The starting design is a nanobody modeled against YigI, a medium/long-chain acyl-CoA thioesterase from Bacillales. Its three CDR loops rest on a group of target strands and an adjoining loop.

Target sequence: MFIQQPFDEFLGFQYVRTNEKEIKVTLPIKDLFLNSVGVVHGGVISSLADVAMCNTIQTDVCGVQKVVTVDLKVTFLKGAKGKNLVACAELIKSGRTLTHVDCFIYDDNEILVAKANGVYANY

Starting nanobody: DVQLVESGGGLVQAGGSLRLSCAASGFTFSDHNMHWGRQAPGKGREWVSGIRVDGGRTYYADSVKGRFTISRDNAKNTLYLQMNNLKPEDTALYYCARPRITSPGGYYWGQGTQVTVSS

Predicted complex (target, then binder):
């Protein structure tokens, strides 16, 4: 089960869990997401990374996920264009208080366009 | 085109060692996680080992943990599998693999290199 908020639905994210620690989230690129130079806005890429990393974290038995984003670092490596971006997120460490997650974002030619790491606080 | 070419297989006696290599081309090797798989005669393909882009985290199937070591040389676009204390049940065609980004659970596979362990 994936956590979807109205903003995530607006962006059109498509989710696939590949195993207990790994998630892929696809962003269909729309003209609205492009900046003035014709590449996907960094804020959209950051939202994709955050959602992908957050969704690696398992929900409780009631389907509730009790975490908040504490730190989100995104490194933009290449201008993102094309039809889709795919965020590949991997849960790295789940401690009592903090969970660490990594994410790599590729375009539809499988070129790395961004990488990210996130820290999530359990509550 | 993604190309993965394995080498280093051969016939070895039980208890022996082999080092497999996989030459990668057609993609930026350092940007992708890499894996080894194997297929024993008459059986399905099984995952053996994986290594992350940063080379710092490695993963192993329980059946090979402690005996096999995966590594990568990003400057040479080469993936390695050091196999020690080989057993007859390790006899298989060994494949280098890279995950497909756009398919859930899919991989690009090499042609494989045969490892045969005699007792």
């Amino acid at each position: 089960m994936f956590i979807q908020q109205p903003f995530d639905e607006f962006l059109g994210f498509q989710y696939v869990r590949t195993n207990e620690k790994e998630i892929k989230v696809t962003l269909p690129i729309k003209d609205l997401f492009l900046n003035s130079v014709g590449v996907v806005h960094g804020g959209v890429i950051s939202s994709l990374a955050d959602v992908a990393m957050c969704n690696t974290i398992q929900t409780d038995v009631c389907g509730v996920q009790k975490v908040v984003t504490v730190d989100l670092k995104v490194t933009f490596l290449k201008g993102a264009k094309g039809k889709n971006l795919v965020a590949c997120a991997e849960l790295i460490k789940s401690g009592r208080t903090l969970t660490h997650v990594d994410c790599f974002i590729y375009d539809d030619n499988e070129i790395l366009v961004a990488k990210a790491n996130g820290v999530y606080a359990n509550y | 085109d993604v190309q993965l070419v394995e080498s280093g297989g051969g016939l070895v006696q039980a208890g022996g060692s082999l080092r497999l290599s996989c030459a990668a081309s057609g993609f930026t090797f350092s940007d992708h996680n890499m894996h080894w798989g194997r297929q024993a005669p008459g059986k399905g393909r099984e995952w053996v080992s994986g290594i992350r882009v940063d080379g710092g985290r490695t993963y192993y199937a329980d059946s090979v943990k402690g005996r096999f070591t995966i590594s990568r040389d990003n400057a040479k676009n080469t993936l390695y599998l050091q196999m020690n204390n080989l057993k007859p049940e390790d006899t298989a065609l060994y494949y280098c693999a890279r995950p497909r980004i756009t398919s859930p659970g899919g991989y690009y596979w090499g042609q494989g290199t045969q490892v045969t362990v005699s007792s």

Residues are numbered sequentially along each chain, not by an antibody scheme. CDR1 lies against target Y106 and L112, while CDR2 meets F104 and the acidic pair E90 and D102. CDR3 covers target V86 and C88, with polar contacts to K24 and E110. All structures and binding effects here are computed, and none has been checked by experiment. Each mutant is made from, and compared with, the best design so far, called the baseline.

The first mutant combines D to R at position 31 with G to R at position 105. The binder's D31 makes a backbone hydrogen bond to target Y106 and leans on L112, while its G105 grazes target T18. Predicted binding is far weaker. The model finds no reliable placement for the nanobody, and either bulky, charged arginine could be responsible.

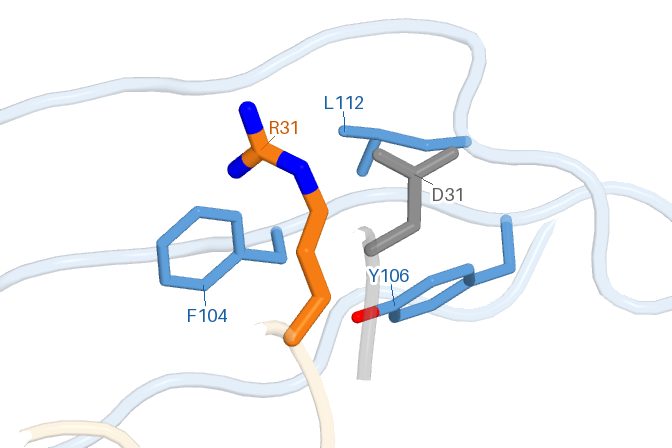
D to R at position 31 near target F104, Y106 and L112, with the old side chain gray, the new one orange and target residues blue. Here and below, any dashes link polar atoms that lie close in one sampled model; the description keeps to bonds found in a majority of the models.

Next comes H to Y at position 35, a CDR1 site with no consistent target contact. The mutant ranks about the same, so the baseline stands. Tyrosine only brushes target E22, probably too lightly to matter.

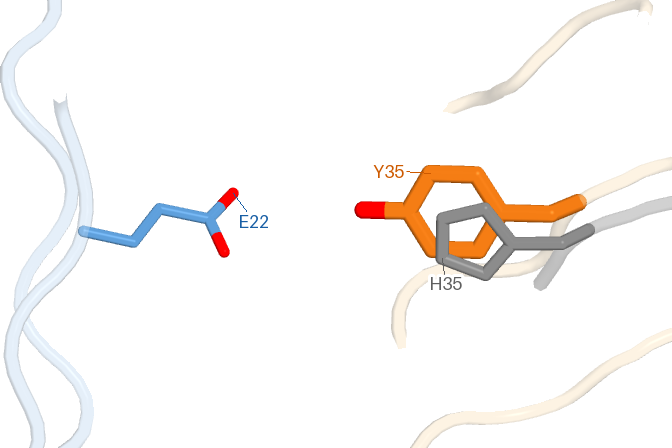
H to Y at position 35, with target E22.

In CDR3, Y to R at position 108 replaces a ring that lies against target E110 and hydrogen bonds to it. By the model, this mutant is much less likely to bind. Arginine might seem a natural partner for glutamate, but no dependable complex emerges to show why it fares so poorly.

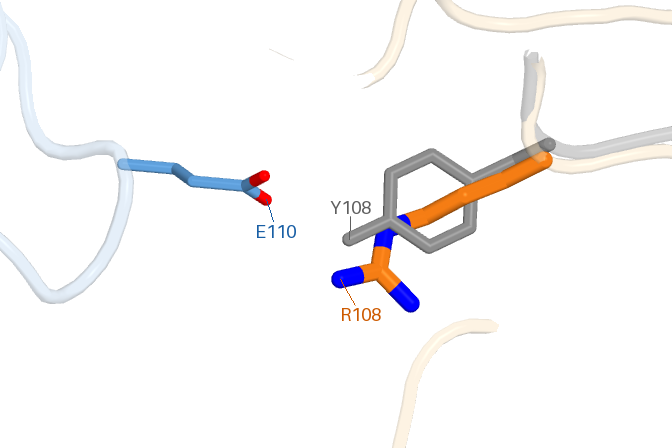
Y to R at position 108, with target E110.

Two CDR2 changes come together, V to A at position 53 and R to K at position 57. The valine rests on target F104, and the arginine just reaches target I92. The pair ranks far worse, with an uncertain pose. Loss of nonpolar contact with F104 is a plausible cause, though the two effects cannot be separated.

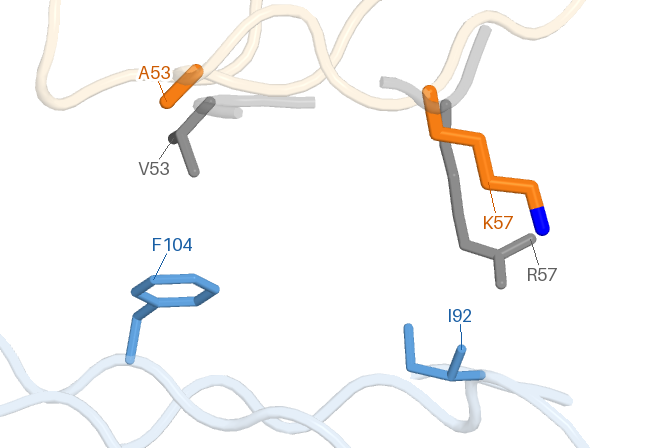
V to A at position 53 and R to K at position 57, with target I92 and F104.

Changing I to A at position 101 trims a CDR3 residue that nestles against target V86, C88, Y106 and E110, with backbone hydrogen bonds to K24 and E110. Predicted binding weakens sharply, and the model cannot settle on a complex. A methyl group is probably too small to cover this largely hydrophobic patch.

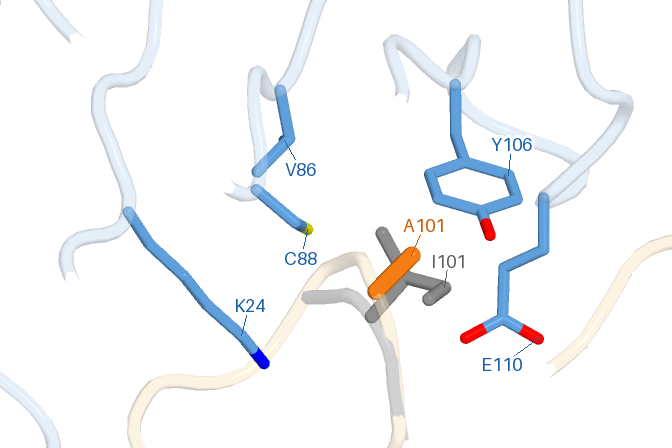
I to A at position 101, with target K24, V86, C88, Y106 and E110.

The next mutant pairs H to M at position 32 with T to L at position 102. The histidine sits against target Y106 and hydrogen bonds to the backbone of E110, while the threonine skims D108 and E110. This mutant ranks better and becomes the baseline. M32 contacts target Y106 and E110, and L102 lies against E110. Elsewhere, binder D31 gains a hydrogen bond to the target's L112 backbone and binder R52 meets target F104. The binder's Y59 loses its hydrogen bond to target E90, and its Y108 lets go of target E110. Closer packing may outweigh those losses, but this comparison credits neither change alone.

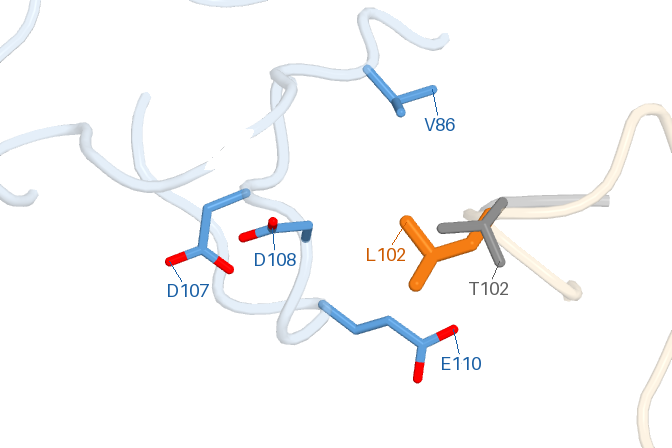
T to L at position 102, with target V86, D107, D108 and E110.

With M to E at position 32, an acid replaces the methionine lying on target Y106 and E110. The mutant ranks far worse and has no convincing pose. Its negative charge is probably unwelcome so near E110.

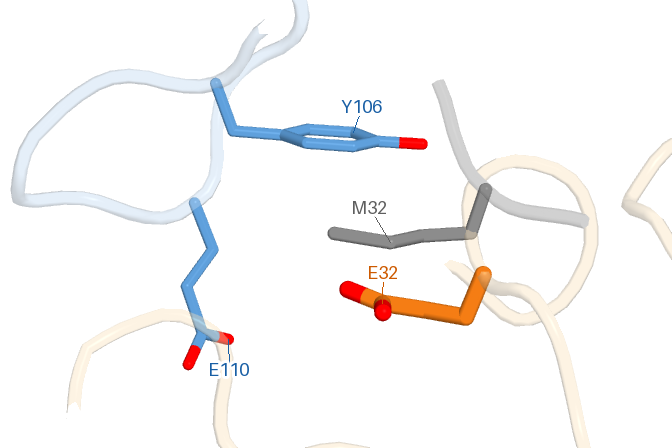
M to E at position 32, with target Y106 and E110.

A change of I to M at position 101 keeps a hydrophobic residue where isoleucine covers target V86, C88, Y106 and E110. The model makes binding much less likely and offers no trustworthy arrangement. Flexible, unbranched methionine may be unable to reproduce isoleucine's fit.

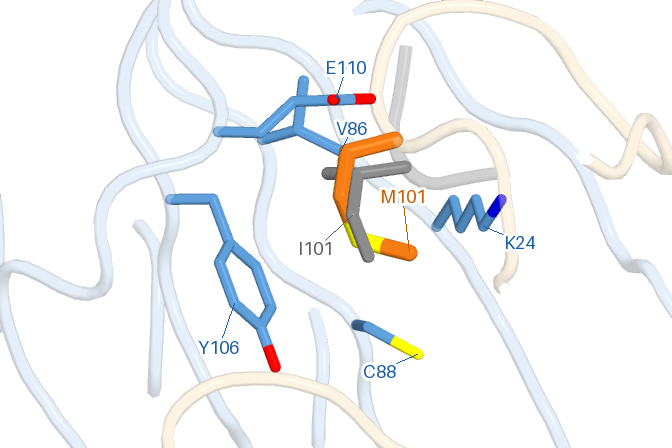
I to M at position 101, with target V86, C88 and Y106 among its neighbors.

On that same patch, I to L at position 101 exchanges isoleucine for its isomer. Predicted binding is again far weaker, with the placement unresolved. Since leucine has the same size but branches one carbon farther out, the site appears to select for shape.

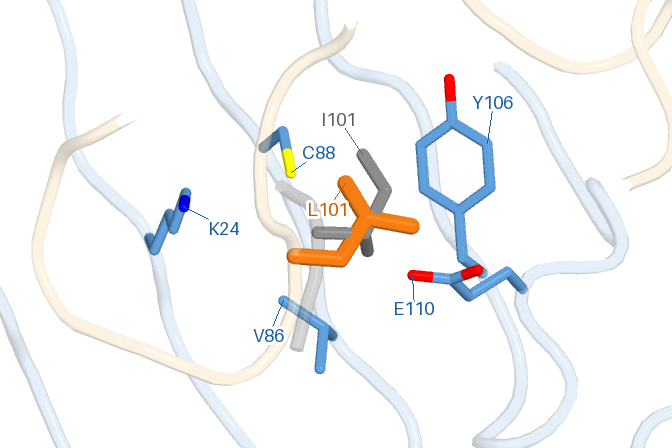
I to L at position 101, with target K24, V86, C88, Y106 and E110.

The binder's salt bridge to target E110 is the site of R to K at position 98. The ranking hardly moves, and arginine stays. Lysine forms the same bridge, suggesting that either positive group serves.

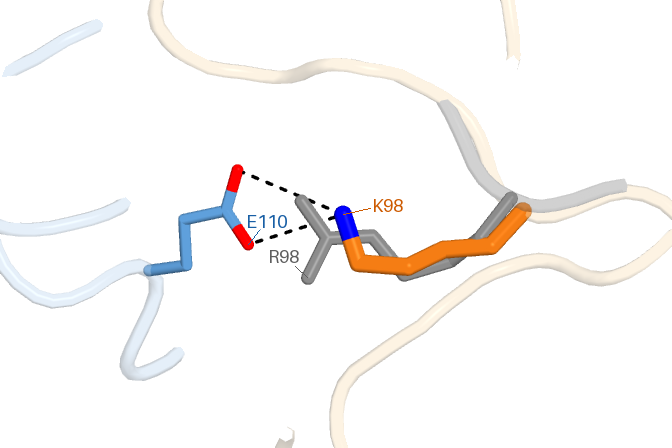
R to K at position 98, with target E110.

Back in CDR2, Y to K at position 59 replaces a tyrosine that now only grazes target I92. Predicted binding is stronger, and the change joins the baseline. K59 forms a salt bridge with target E90, while binder R57 settles against target I92. Matching this acidic region with another positive charge is the likely benefit.

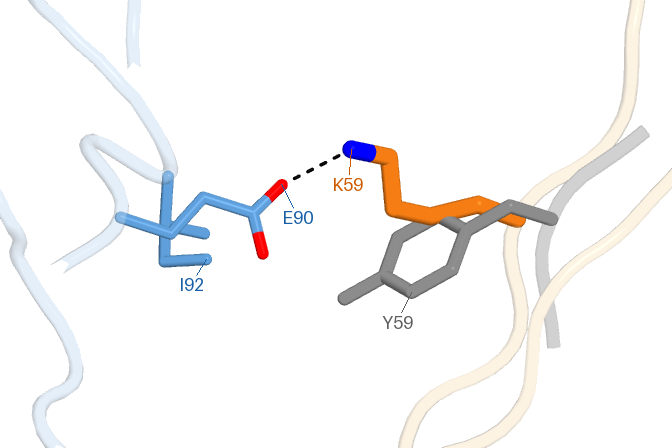
Y to K at position 59, with target E90 and I92.

The change S to Y at position 103 enlarges a residue whose backbone hydrogen bonds to target K24. This mutant ranks worse. The backbone bond survives, although binder R57 no longer rests on target I92. The local contacts offer no clear explanation.

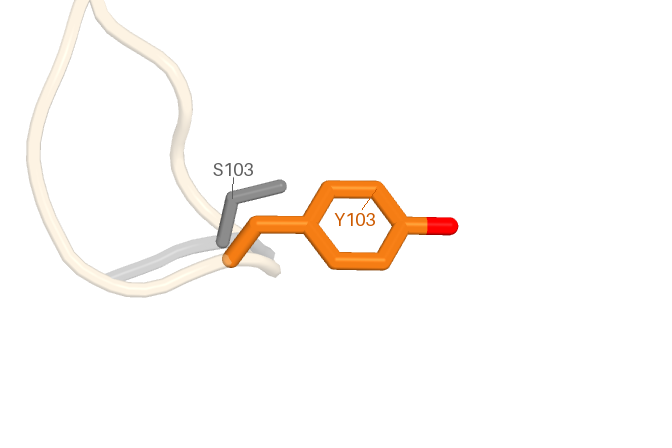
S to Y at position 103, with no target residue near enough to draw.

Changing L to T at position 102 restores the starting residue where leucine now presses against target D108 and E110. Binding is predicted to be weaker, so leucine remains. Threonine makes only glancing contact with both residues. This isolates half of the earlier double change and suggests that leucine's fuller packing contributes.

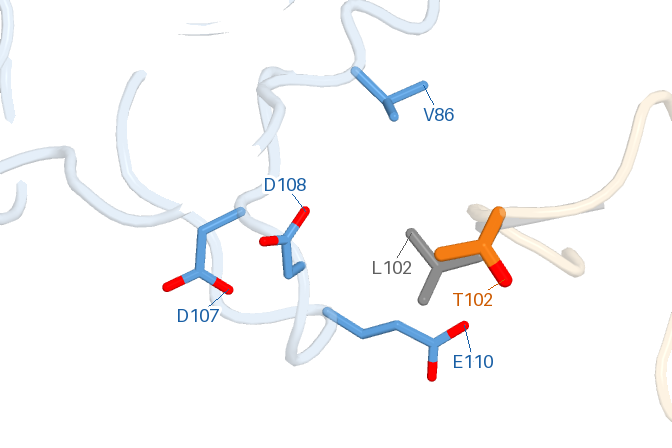
L to T at position 102, with target V86, D107, D108 and E110.

With V to L at position 53, the side chain on target F104 grows by one carbon. The model rates this mutant more likely to bind, making it the baseline. L53 still meets F104, and binder R57 switches its salt bridge from target D102 to E90. Leucine may cover the ring better, though the neighboring rearrangement could also help.

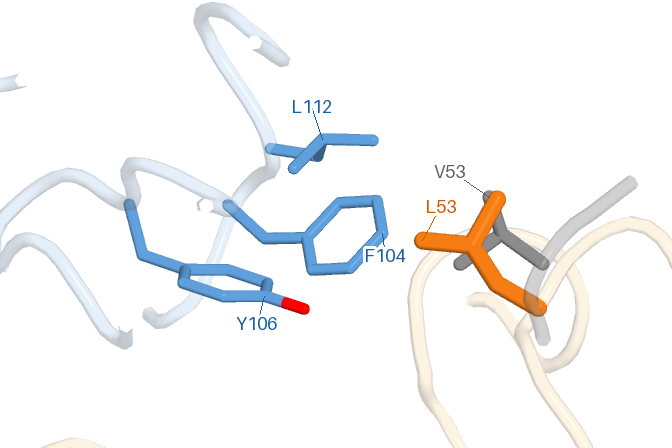
V to L at position 53, with target F104, Y106 and L112.

In CDR1, D to L at position 31 removes an aspartate that touches target L112, hydrogen bonds to that residue's backbone and bonds through its own backbone to Y106. The result ranks far worse. Leucine keeps the Y106 bond and contacts target I111 and L112, but loses the hydrogen bond to L112. A larger, nonpolar group may be poorly suited to lying beside polar backbone atoms.

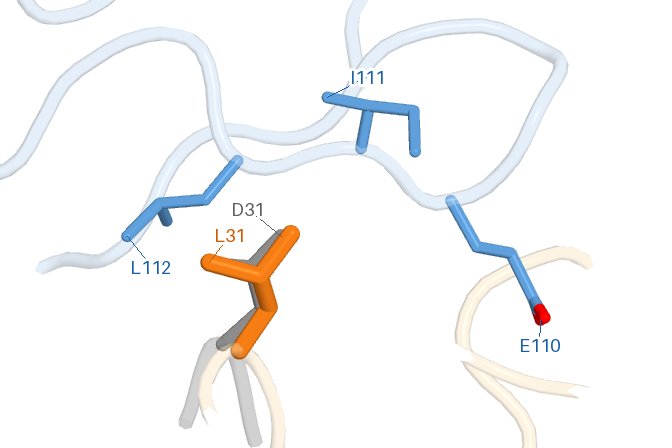
D to L at position 31, with target E110, I111 and L112.

The same aspartate, with its bonds to target Y106 and L112, is replaced in D to S at position 31. Predicted binding is essentially unchanged, and the baseline keeps aspartate. Serine retains the Y106 bond and touches L112 without hydrogen bonding to it. That bond therefore looks dispensable, and small size and polarity may matter more.

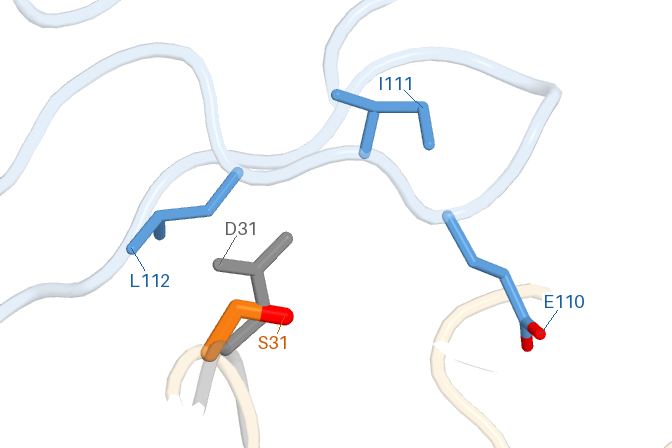
D to S at position 31, with target E110, I111 and L112.

Another mutant combines R to P at position 100 with L to P at position 102. The arginine's backbone hydrogen bonds to target K24, and the leucine lies on D108 and E110. By the model, binding becomes far less likely, with no well-defined complex. Proline restricts the backbone and lacks an amide hydrogen, so either change, or both, could distort CDR3.

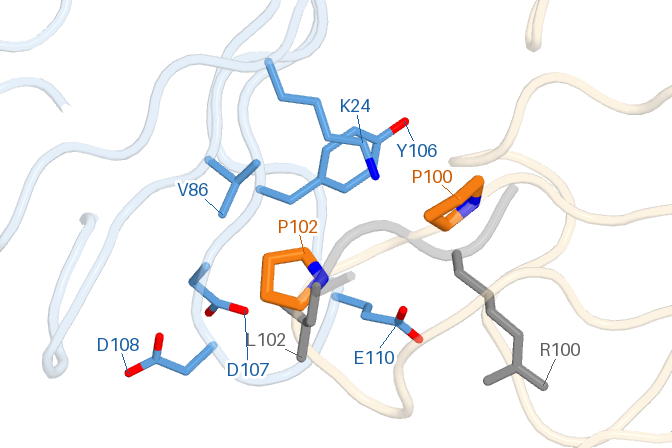
R to P at position 100 and L to P at position 102, laid onto the baseline's pose near target K24, Y106, D108 and E110.

The change N to R at position 33 puts a long, positive side chain where asparagine lightly touches target F104. It ranks far worse. R33 forms salt bridges with target E22 and E90, but binder R52 loses contact with target F104 and binder R57 loses its bridge to E90. The newcomer probably crowds and competes with nearby positive residues.

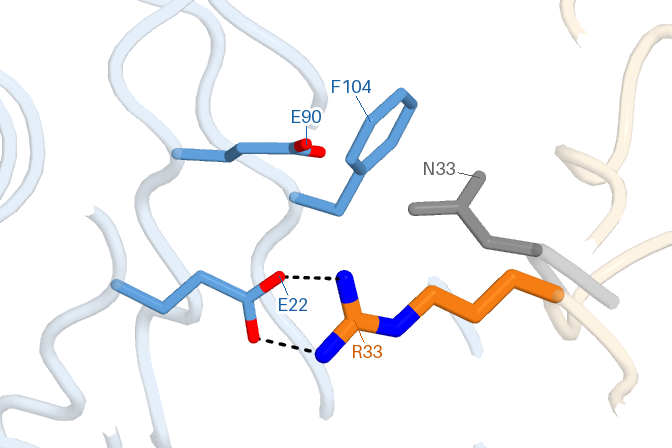
N to R at position 33, with target E22, E90 and F104.

The best design overall carries H to M at position 32, V to L at position 53, Y to K at position 59 and T to L at position 102. It ranks far better than the start, and its interface is modeled with confidence.

Final nanobody: DVQLVESGGGLVQAGGSLRLSCAASGFTFSDMNMHWGRQAPGKGREWVSGIRLDGGRTKYADSVKGRFTISRDNAKNTLYLQMNNLKPEDTALYYCARPRILSPGGYYWGQGTQVTVSS

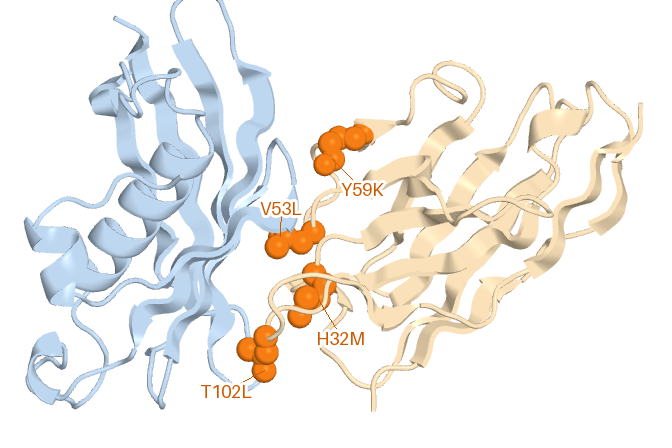
The final complex, with the target pale blue, the binder pale orange and side chains that differ from the start as orange spheres.

For this target, the predictions favor closely fitted hydrophobic contacts flanked by positive charges. Binder position 101 calls for isoleucine over target V86, C88 and Y106, while the backbone at positions 100, 101 and 103 hydrogen bonds to target K24. Leucine is preferred at position 53, against target F104, and at 102, against D108 and E110. Methionine fits at 32, though its own benefit is not isolated, and 31 suits a small polar residue such as aspartate or serine. Binder R52, R57 and K59 complement the target's acidic D102, E90 and E22, and either arginine or lysine at 98 pairs with target E110.

The predictions argue against even conservative replacements at 101, an acid at 32, bulk at 31 or 103, arginine at 33 or 108, and paired prolines in CDR3. They favor an added salt bridge when the contacts around it stay intact.